Client: Which surface does this nanobody cover on its target, the Death-on-curing protein from Eubacteriales?

Target sequence: MKRISVEQVIKLHDKLVGATGGHTGVRDFKLLESALNNAYATFDGRDLYEALEAKCANICFCMVYNHPFIDGNKRIGLYVMLILLEYNEMKLDFSQDDLVDLGLGIANGTYKQDYIQKWIIDHKV

Starting nanobody: QVQLVESGGGSVQAGGSLRLSCAASGSFFVILRMGWYRQAPGKQRELVAAITISGSADYADFVKGRFTISRDNAKNTVYLQMNSLKPEDTAVYYCKAFALILGPEPSADDYWGQGTQVTVSS

Predicted complex (target, then binder):
Amino acid sequence: MKRISVEQVIKLHDKLVGATGGHTGVRDFKLLESALNNAYATFDGRDLYEALEAKCANICFCMVYNHPFIDGNKRIGLYVMLILLEYNEMKLDFSQDDLVDLGLGIANGTYKQDYIQKWIIDHKV
Amino acid sequence: QVQLVESGGGSVQAGGSLRLSCAASGSFFVILRMGWYRQAPGKQRELVAAITISGSADYADFVKGRFTISRDNAKNTVYLQMNSLKPEDTAVYYCKAFALILGPEPSADDYWGQGTQVTVSS
Repeated sequence: MKRISVEQVIKLHDKLVGATGGHTGVRDFKLLESALNNAYATFDGRDLYEALEAKCANICFCMVYNHPFIDGNKRIGLYVMLILLEYNEMKLDFSQDDLVDLGLGIANGTYKQDYIQKWIIDHKV
Repeated sequence: QVQLVESGGGSVQAGGSLRLSCAASGSFFVILRMGWYRQAPGKQRELVAAITISGSADYADFVKGRFTISRDNAKNTVYLQMNSLKPEDTAVYYCKAFALILGPEPSADDYWGQGTQVTVSS
């Protein structure tokens, strides 16, 4: 699976908060590394998250849950997920309303990792 | 928002070549996919070629290896090299991009260029 580096995520985050006037900066580098690497964890020599959509959903969830940036953790989590899916040849098709609904549910705690994974599957081309 | 500007259209004789370009501009965006569509008078708009952020390309069957799509991610630009042009390739060619908008709310949308005319005379 093609991956995204911590440095690439920080650059994307800088652009995102630059557009909105939020605070730049990583709050916790270890939590950022954890959010990006947890998806590749193994147990008994097997991937904990086997499918591409499971890995990308985990990254999105952990970015939000770990709160590694000062601002914009939900938005960066969503966009890293979408970029990784496309970079790994999983083409999605969704409306602006679909994306807004997903973001709201993640932000208010209604949508957890399992829902995010289902959302990816439901929007595959 | 994202603005797409096509260039490189024009008139050529059958068997000739053209290179179309589409540059995306705007504030704080990431383009996931770009492509070229065409529309001849009285016909539906149809896909010509598309390319993903990873560089994977798809072509319509009528292309038959005559066209090559490429993308420069650093410049947010897509190119369509059109060789062995036929009169049947005469159409308005439109650039399309599917982009994430880096703003206060999550946003993803399709963006279209204004089109560029390609005319192939026999």

Consultant: A largely helical face and its neighbouring loops. The binder's CDR3 lies across the target's Leu12, Leu16, Tyr79, Leu82 and Leu99, while CDR1 and CDR2 meet its Ile83, Glu86, Tyr87 and Glu89. Numbering is sequential along each chain, not an antibody scheme. Every structure and binding verdict here comes from computation rather than experiment.

Client: The first candidate is S56N, in CDR2, where the binder's serine only grazes the target's Glu89. Does it enhance binding?

Consultant: No, predicted binding is about the same. Asn56 and the binder's Thr52 both gain hydrogen bonds to Glu89, perhaps too exposed to add much. The start remains the working design.

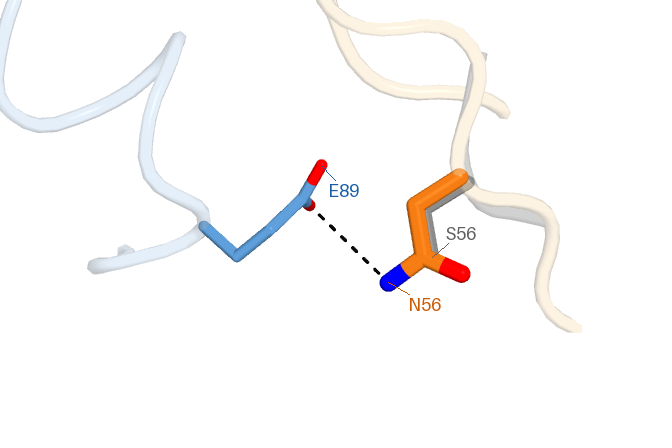
S56N beside the target's Glu89, with the old side chain gray, the new one orange and target residues blue. The close-ups each come from a single predicted structure, whose polar contacts are dashed; some don't hold up in repeat predictions, and the text doesn't count them.

Client: Take S56G at that same serine, with D109Y in CDR3, where the aspartate has no lasting contact. Does the pair reduce binding?

Consultant: No, it increases predicted binding and becomes the working design. Gly56 bonds to the target's Glu89 through its backbone, and Tyr109 rests against the target's Gln96. The binder's Thr52 and Ser54 gain bonds to Glu89 and the Tyr87 backbone respectively, though its Ser107 loses one to Gln96. Closer CDR2 seating or the added aromatic surface could be responsible.

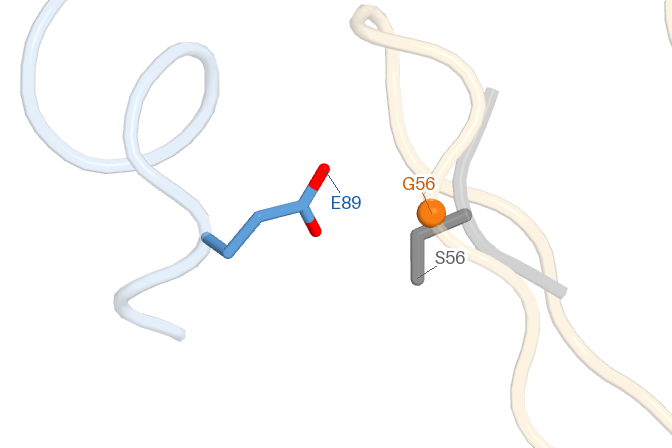
S56G beside the target's Glu89.

Client: In CDR3, Pro106 touches the target's Arg75, Leu78 and Leu99, Ala108 touches its Phe94, and both backbones bond to its Gln96. Is P106M with A108N a gain or a loss?

Consultant: Seemingly a large loss, with no reliable modelled pose, so neither is kept. Losing proline's rigidity or putting an amide against Phe94 might unsettle the loop.

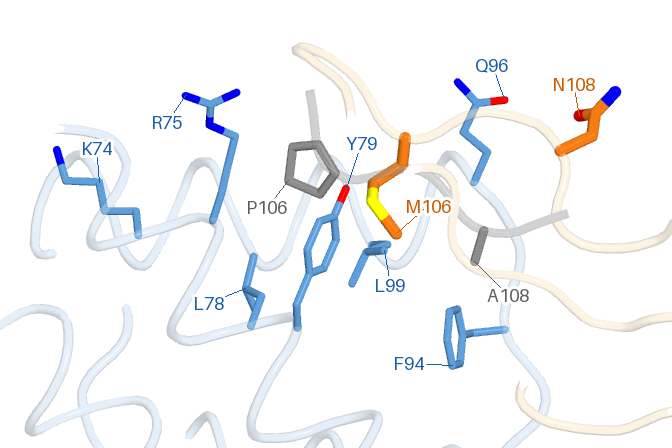
P106M and A108N near the target's Arg75, Leu78, Phe94, Gln96 and Leu99.

Client: Consider S54T, G56A and D58A in CDR2, plus P106F at that proline. Ser54 bonds to the target's Tyr87 and Glu89, Gly56 to Glu89, and Asp58 forms a salt bridge with its Lys91. True or false: this costs binding.

Consultant: True, predicted binding falls, and the set is dropped. Phe106 reaches more of the target, including Lys74, but the salt bridge and the bonds from 54 to Tyr87 and 56 to Glu89 vanish. Those polar losses may outweigh the added packing.

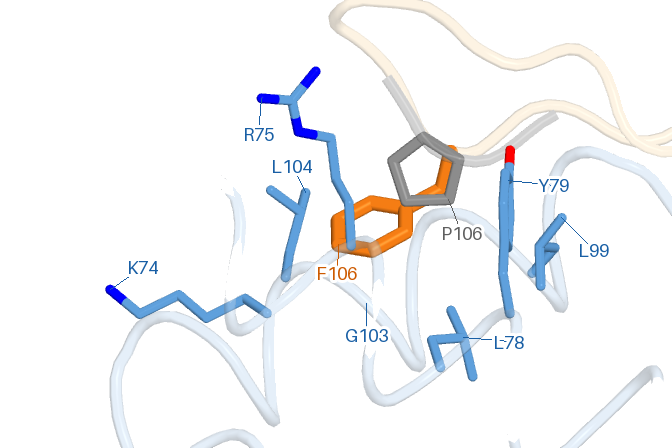
P106F among the target's Lys74, Arg75, Leu78 and Leu99.

Client: Arg33 in CDR1 pairs with the target's Glu86 and bonds to its Leu92 backbone. Gly56 holds the target's Glu89, Pro104 meets its Thr20, and Ala108 its Phe94 and Gln96. Could R33N, G56H, P104Y and A108Q weaken the interaction?

Consultant: Yes, probably severely, and none is retained. The complex cannot be modelled with confidence. Asparagine lacks arginine's charge and reach, but any of the four could contribute.

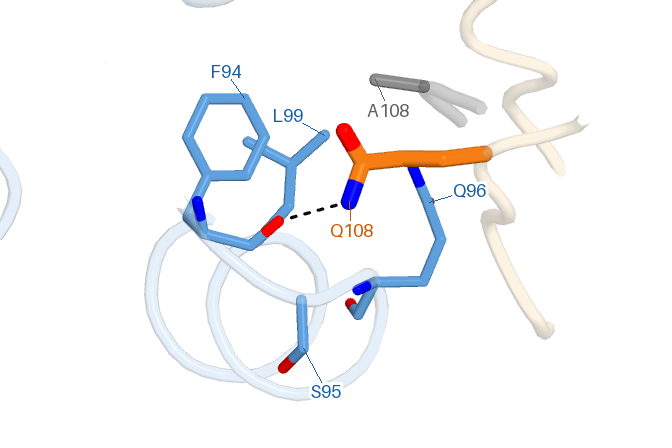
A108Q near the target's Phe94, Gln96 and Leu99.

Client: Gly55 in CDR2 just brushes the target's Glu89, and Leu100 in CDR3 sits against its Tyr79, Leu82 and Ile83. Does G55R with L100F enhance binding?

Consultant: No, it reduces predicted binding, so the working design stands. The binder docks differently, with Arg55 pairing with the target's Asp97 and Phe100 meeting its Leu12, Lys15, Leu16 and Tyr79. The ring may fit leucine's site poorly, or the new charge may pull the binder away.

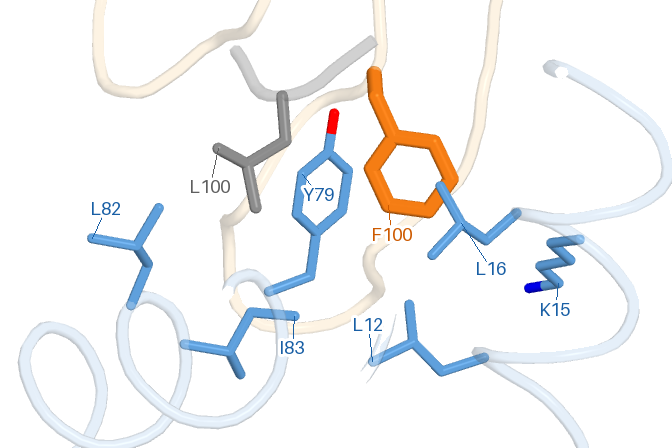
L100F with the target's Leu12, Lys15, Leu16, Tyr79, Leu82 and Ile83.

Client: S54G removes the side chain of the serine that bonds to the target's Tyr87 backbone and Glu89. Does it reduce binding?

Consultant: No, predicted binding rises sharply, and this is now the working design. Gly54 trades those bonds for a backbone bond to the target's Lys2, while the binder's Pro106 loses touch with Arg75. The contacts hardly explain so large a gain; glycine may let the turn relax.

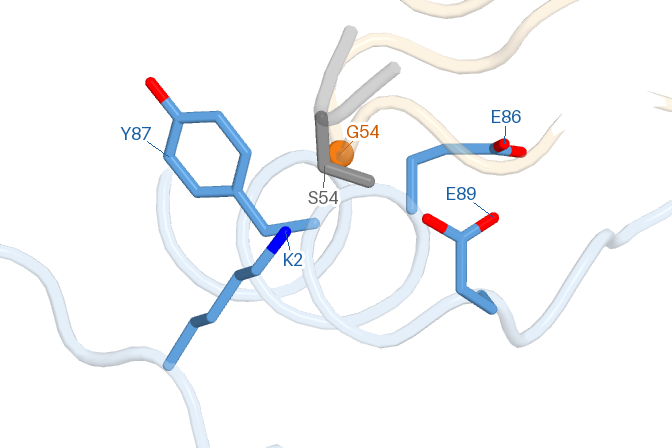
S54G near the target's Lys2, Glu86, Tyr87 and Glu89.

Client: Thr52 in CDR2 bonds to the target's Glu89 and leans on its Lys91. Is T52S a gain or a loss?

Consultant: Seemingly a wash, so it is not adopted here. Ser52 keeps the modelled bond and touches the target's Glu86 instead of Lys91, suggesting the methyl group is dispensable.

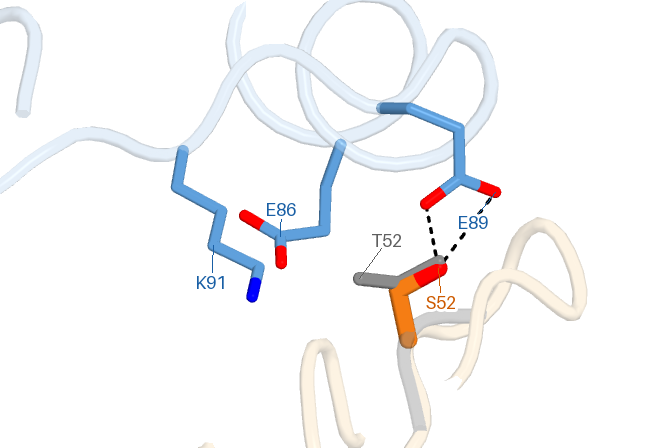
T52S near the target's Glu86, Glu89 and Lys91.

Client: The binder's Gly103, in CDR3, bonds through its backbone to the target's Arg75. True or false: G103S costs binding.

Consultant: False; predicted binding is retained, and the working design stays. Serine makes the same backbone bond, and its hydroxyl apparently adds nothing.

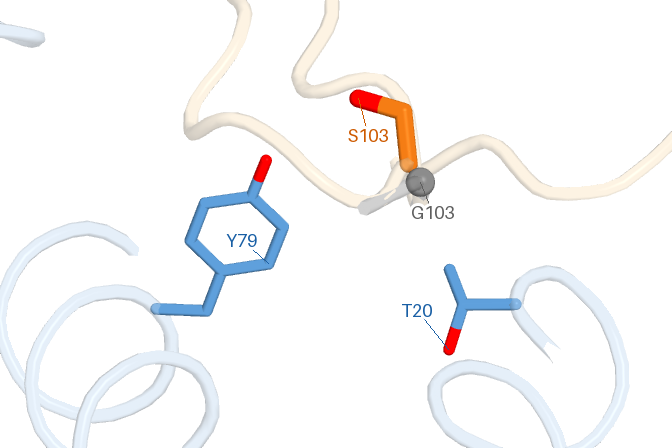
G103S near the target's Thr20 and Tyr79.

Client: Leu32 in CDR1 lies against the target's Ile83 and Glu86, and Gly54 bonds to its Lys2. Could L32K with G54L weaken the interaction?

Consultant: Yes, it likely weakens it greatly, and both are discarded. No dependable pose emerges. A charge beside Ile83 or bulk in the CDR2 turn could each be at fault.

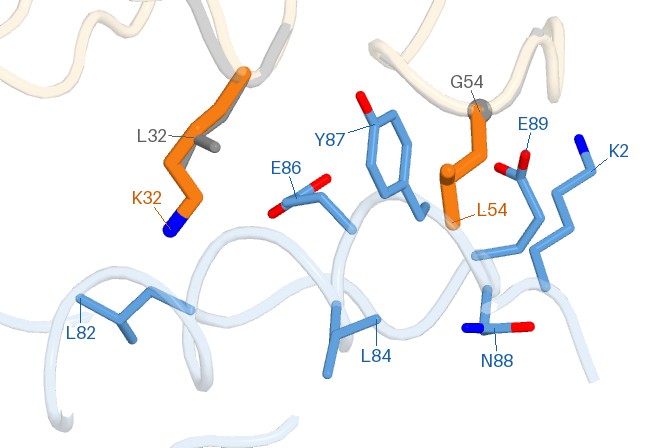
L32K and G54L laid onto the earlier design's pose, near the target's Lys2, Glu86, Tyr87 and Glu89.

Client: Does L32F alone, at that leucine against Ile83 and Glu86, enhance binding?

Consultant: No, predicted binding drops, so leucine stays. Phe32 adds contact with the target's Leu82, but the binder's Arg33 loses its packing against Glu86. The ring may crowd its neighbour.

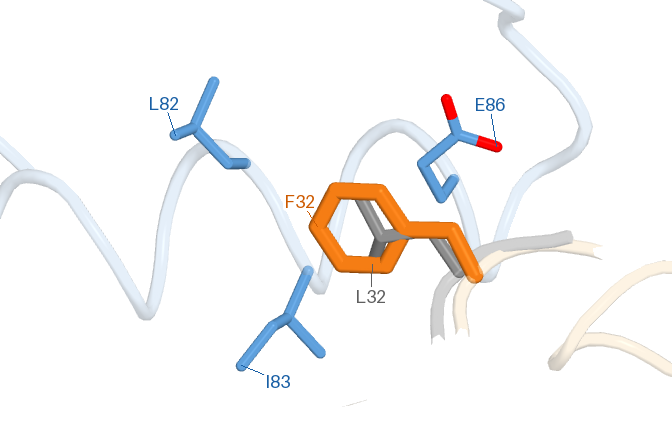
L32F against the target's Leu82, Ile83 and Glu86.

Client: Pro106 now touches the target's Leu78 and Leu99 and bonds to its Gln96. Does P106K reduce binding?

Consultant: Yes, predicted binding falls steeply, and proline stays. Lys106 scarcely reaches Gln96, and the binder's Ser107 loses its backbone bond to the target's Tyr79. A charged side chain probably cannot settle against those leucines.

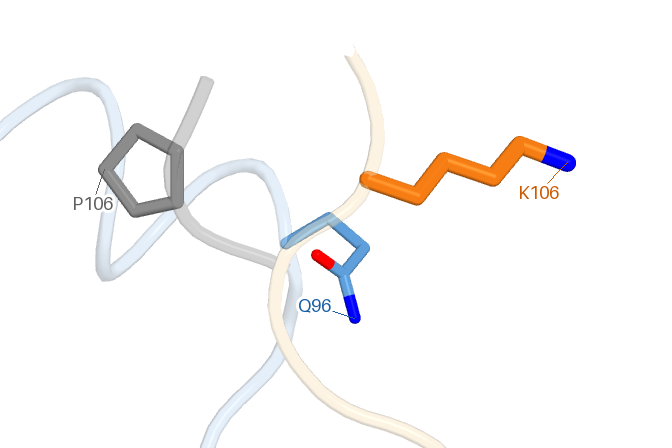
P106K near the target's Gln96, with the old binder laid onto the new pose.

Client: Is P106I at the same site a gain or a loss, together with D58E at the salt bridge to the target's Lys91?

Consultant: Seemingly neither, so the working design is unchanged. In the model, Glu58 preserves the bridge, and Ile106 keeps proline's contacts while adding the target's Tyr79. A compact hydrophobic residue appears to serve here even without proline's ring.

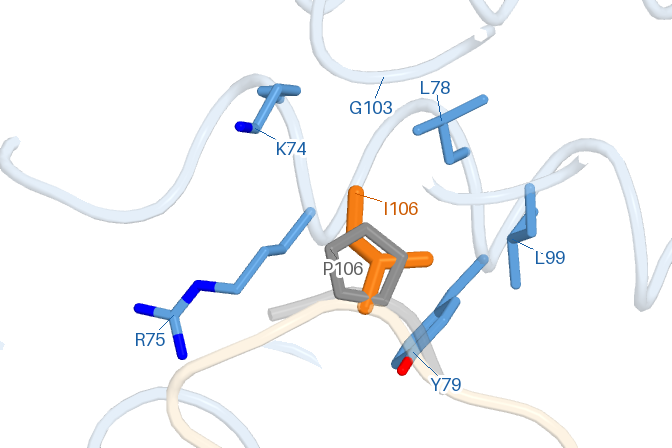
P106I among the target's Leu78, Tyr79 and Leu99.

Client: Ile53 in CDR2 rests on the target's Glu86 and Tyr87, and the Ser107 backbone in CDR3 bonds to its Tyr79. True or false: I53T with S107D costs binding.

Consultant: True, much of the predicted binding is lost, and the pair is set aside. The binder's placement becomes uncertain. Threonine offers less nonpolar surface, and aspartate may be costly to bury, but their effects cannot be separated.

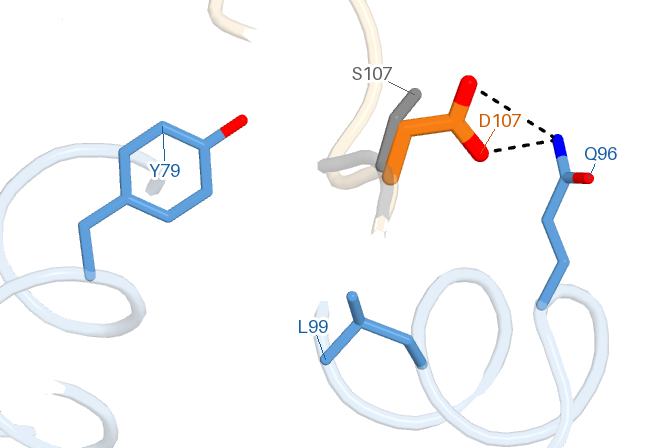
S107D near the target's Tyr79, Gln96 and Leu99.

Client: Could T52N with I53L weaken the interaction? Thr52 holds the target's Glu89 and Lys91, while Ile53 covers its Glu86 and Tyr87.

Consultant: Yes, it likely weakens it a great deal, so neither goes forward. Leu53 keeps the same partners and the binder's Pro106 regains Arg75, but both Asn52 and Gly56 are left without bonds to Glu89. The loop may need a small hydroxyl at 52 to seat properly, though leucine's different shape could also matter.

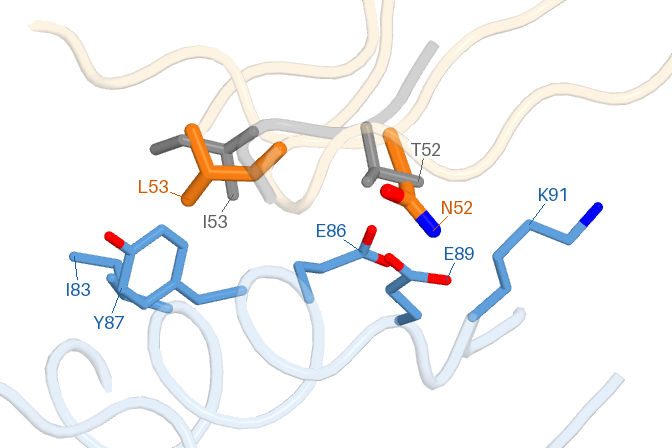
T52N and I53L near the target's Glu86, Tyr87, Glu89 and Lys91.

Client: Phe28 in CDR1 touches the target's Ala19, Thr52 bonds to its Glu89, Glu105 in CDR3 skims its Tyr79, and the Ser107 backbone bonds to that tyrosine. Does combining F28P, T52S, E105R and S107A enhance binding?

Consultant: Yes, it enhances predicted binding, and all four join the working design. Ser52 and Ala107 keep those bonds, while Pro28 only grazes Ala19 and Arg105 only grazes the target's Arg75 and Tyr79. These contacts do not explain the gain. T52S alone changes little, so the others probably contribute.

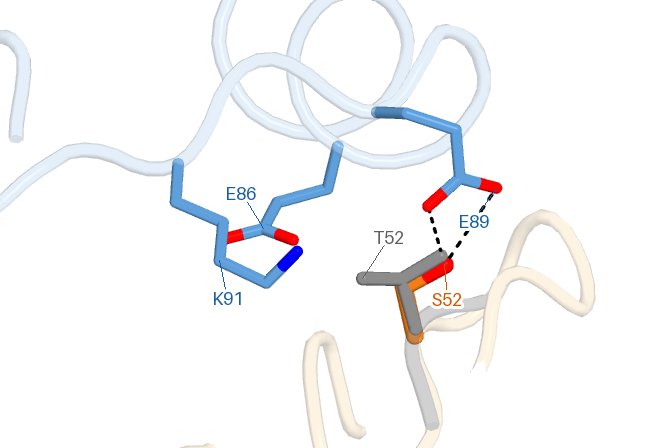
T52S beside the target's Glu86, Glu89 and Lys91.

Client: Which design is best overall?

Consultant: That one, carrying F28P, T52S, S54G, S56G, E105R, S107A and D109Y. It is predicted to bind far better than the start, with a confidently modelled interface.

Final nanobody: QVQLVESGGGSVQAGGSLRLSCAASGSPFVILRMGWYRQAPGKQRELVAAISIGGGADYADFVKGRFTISRDNAKNTVYLQMNSLKPEDTAVYYCKAFALILGPRPAAYDYWGQGTQVTVSS

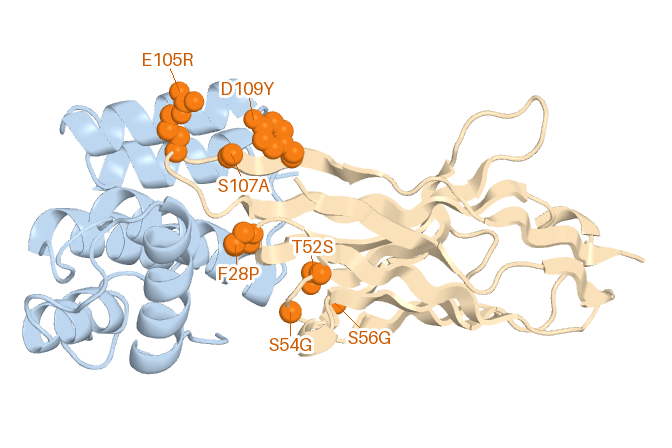
The whole final complex, with the target pale blue, the binder pale orange and side chains that differ from the start as orange spheres.

Client: What does this target want from a binder?

Consultant: The predictions favor a hydrophobic CDR3, with Leu100 and Leu102 around the target's Tyr79, Phe98 and Ala108 on its Phe94, and proline or isoleucine at 106 against its Leu78 and Leu99. Backbone bonds to the target's Arg75, Tyr79 and Gln96 secure that loop. In CDR1, they favor Leu32 on the target's Ile83 and Arg33 paired with its Glu86. In CDR2, they favor Ile53 on the target's Tyr87, serine or threonine at 52 for its Glu89, and glycine at 56 and especially 54.

They argue against lysine at 106 and phenylalanine at 32. Less certainly, since those candidates combine substitutions, they also disfavor bulk at 54, 100 or 108, aspartate at 107, and anything that breaks the binder's hold on Glu86 or Glu89.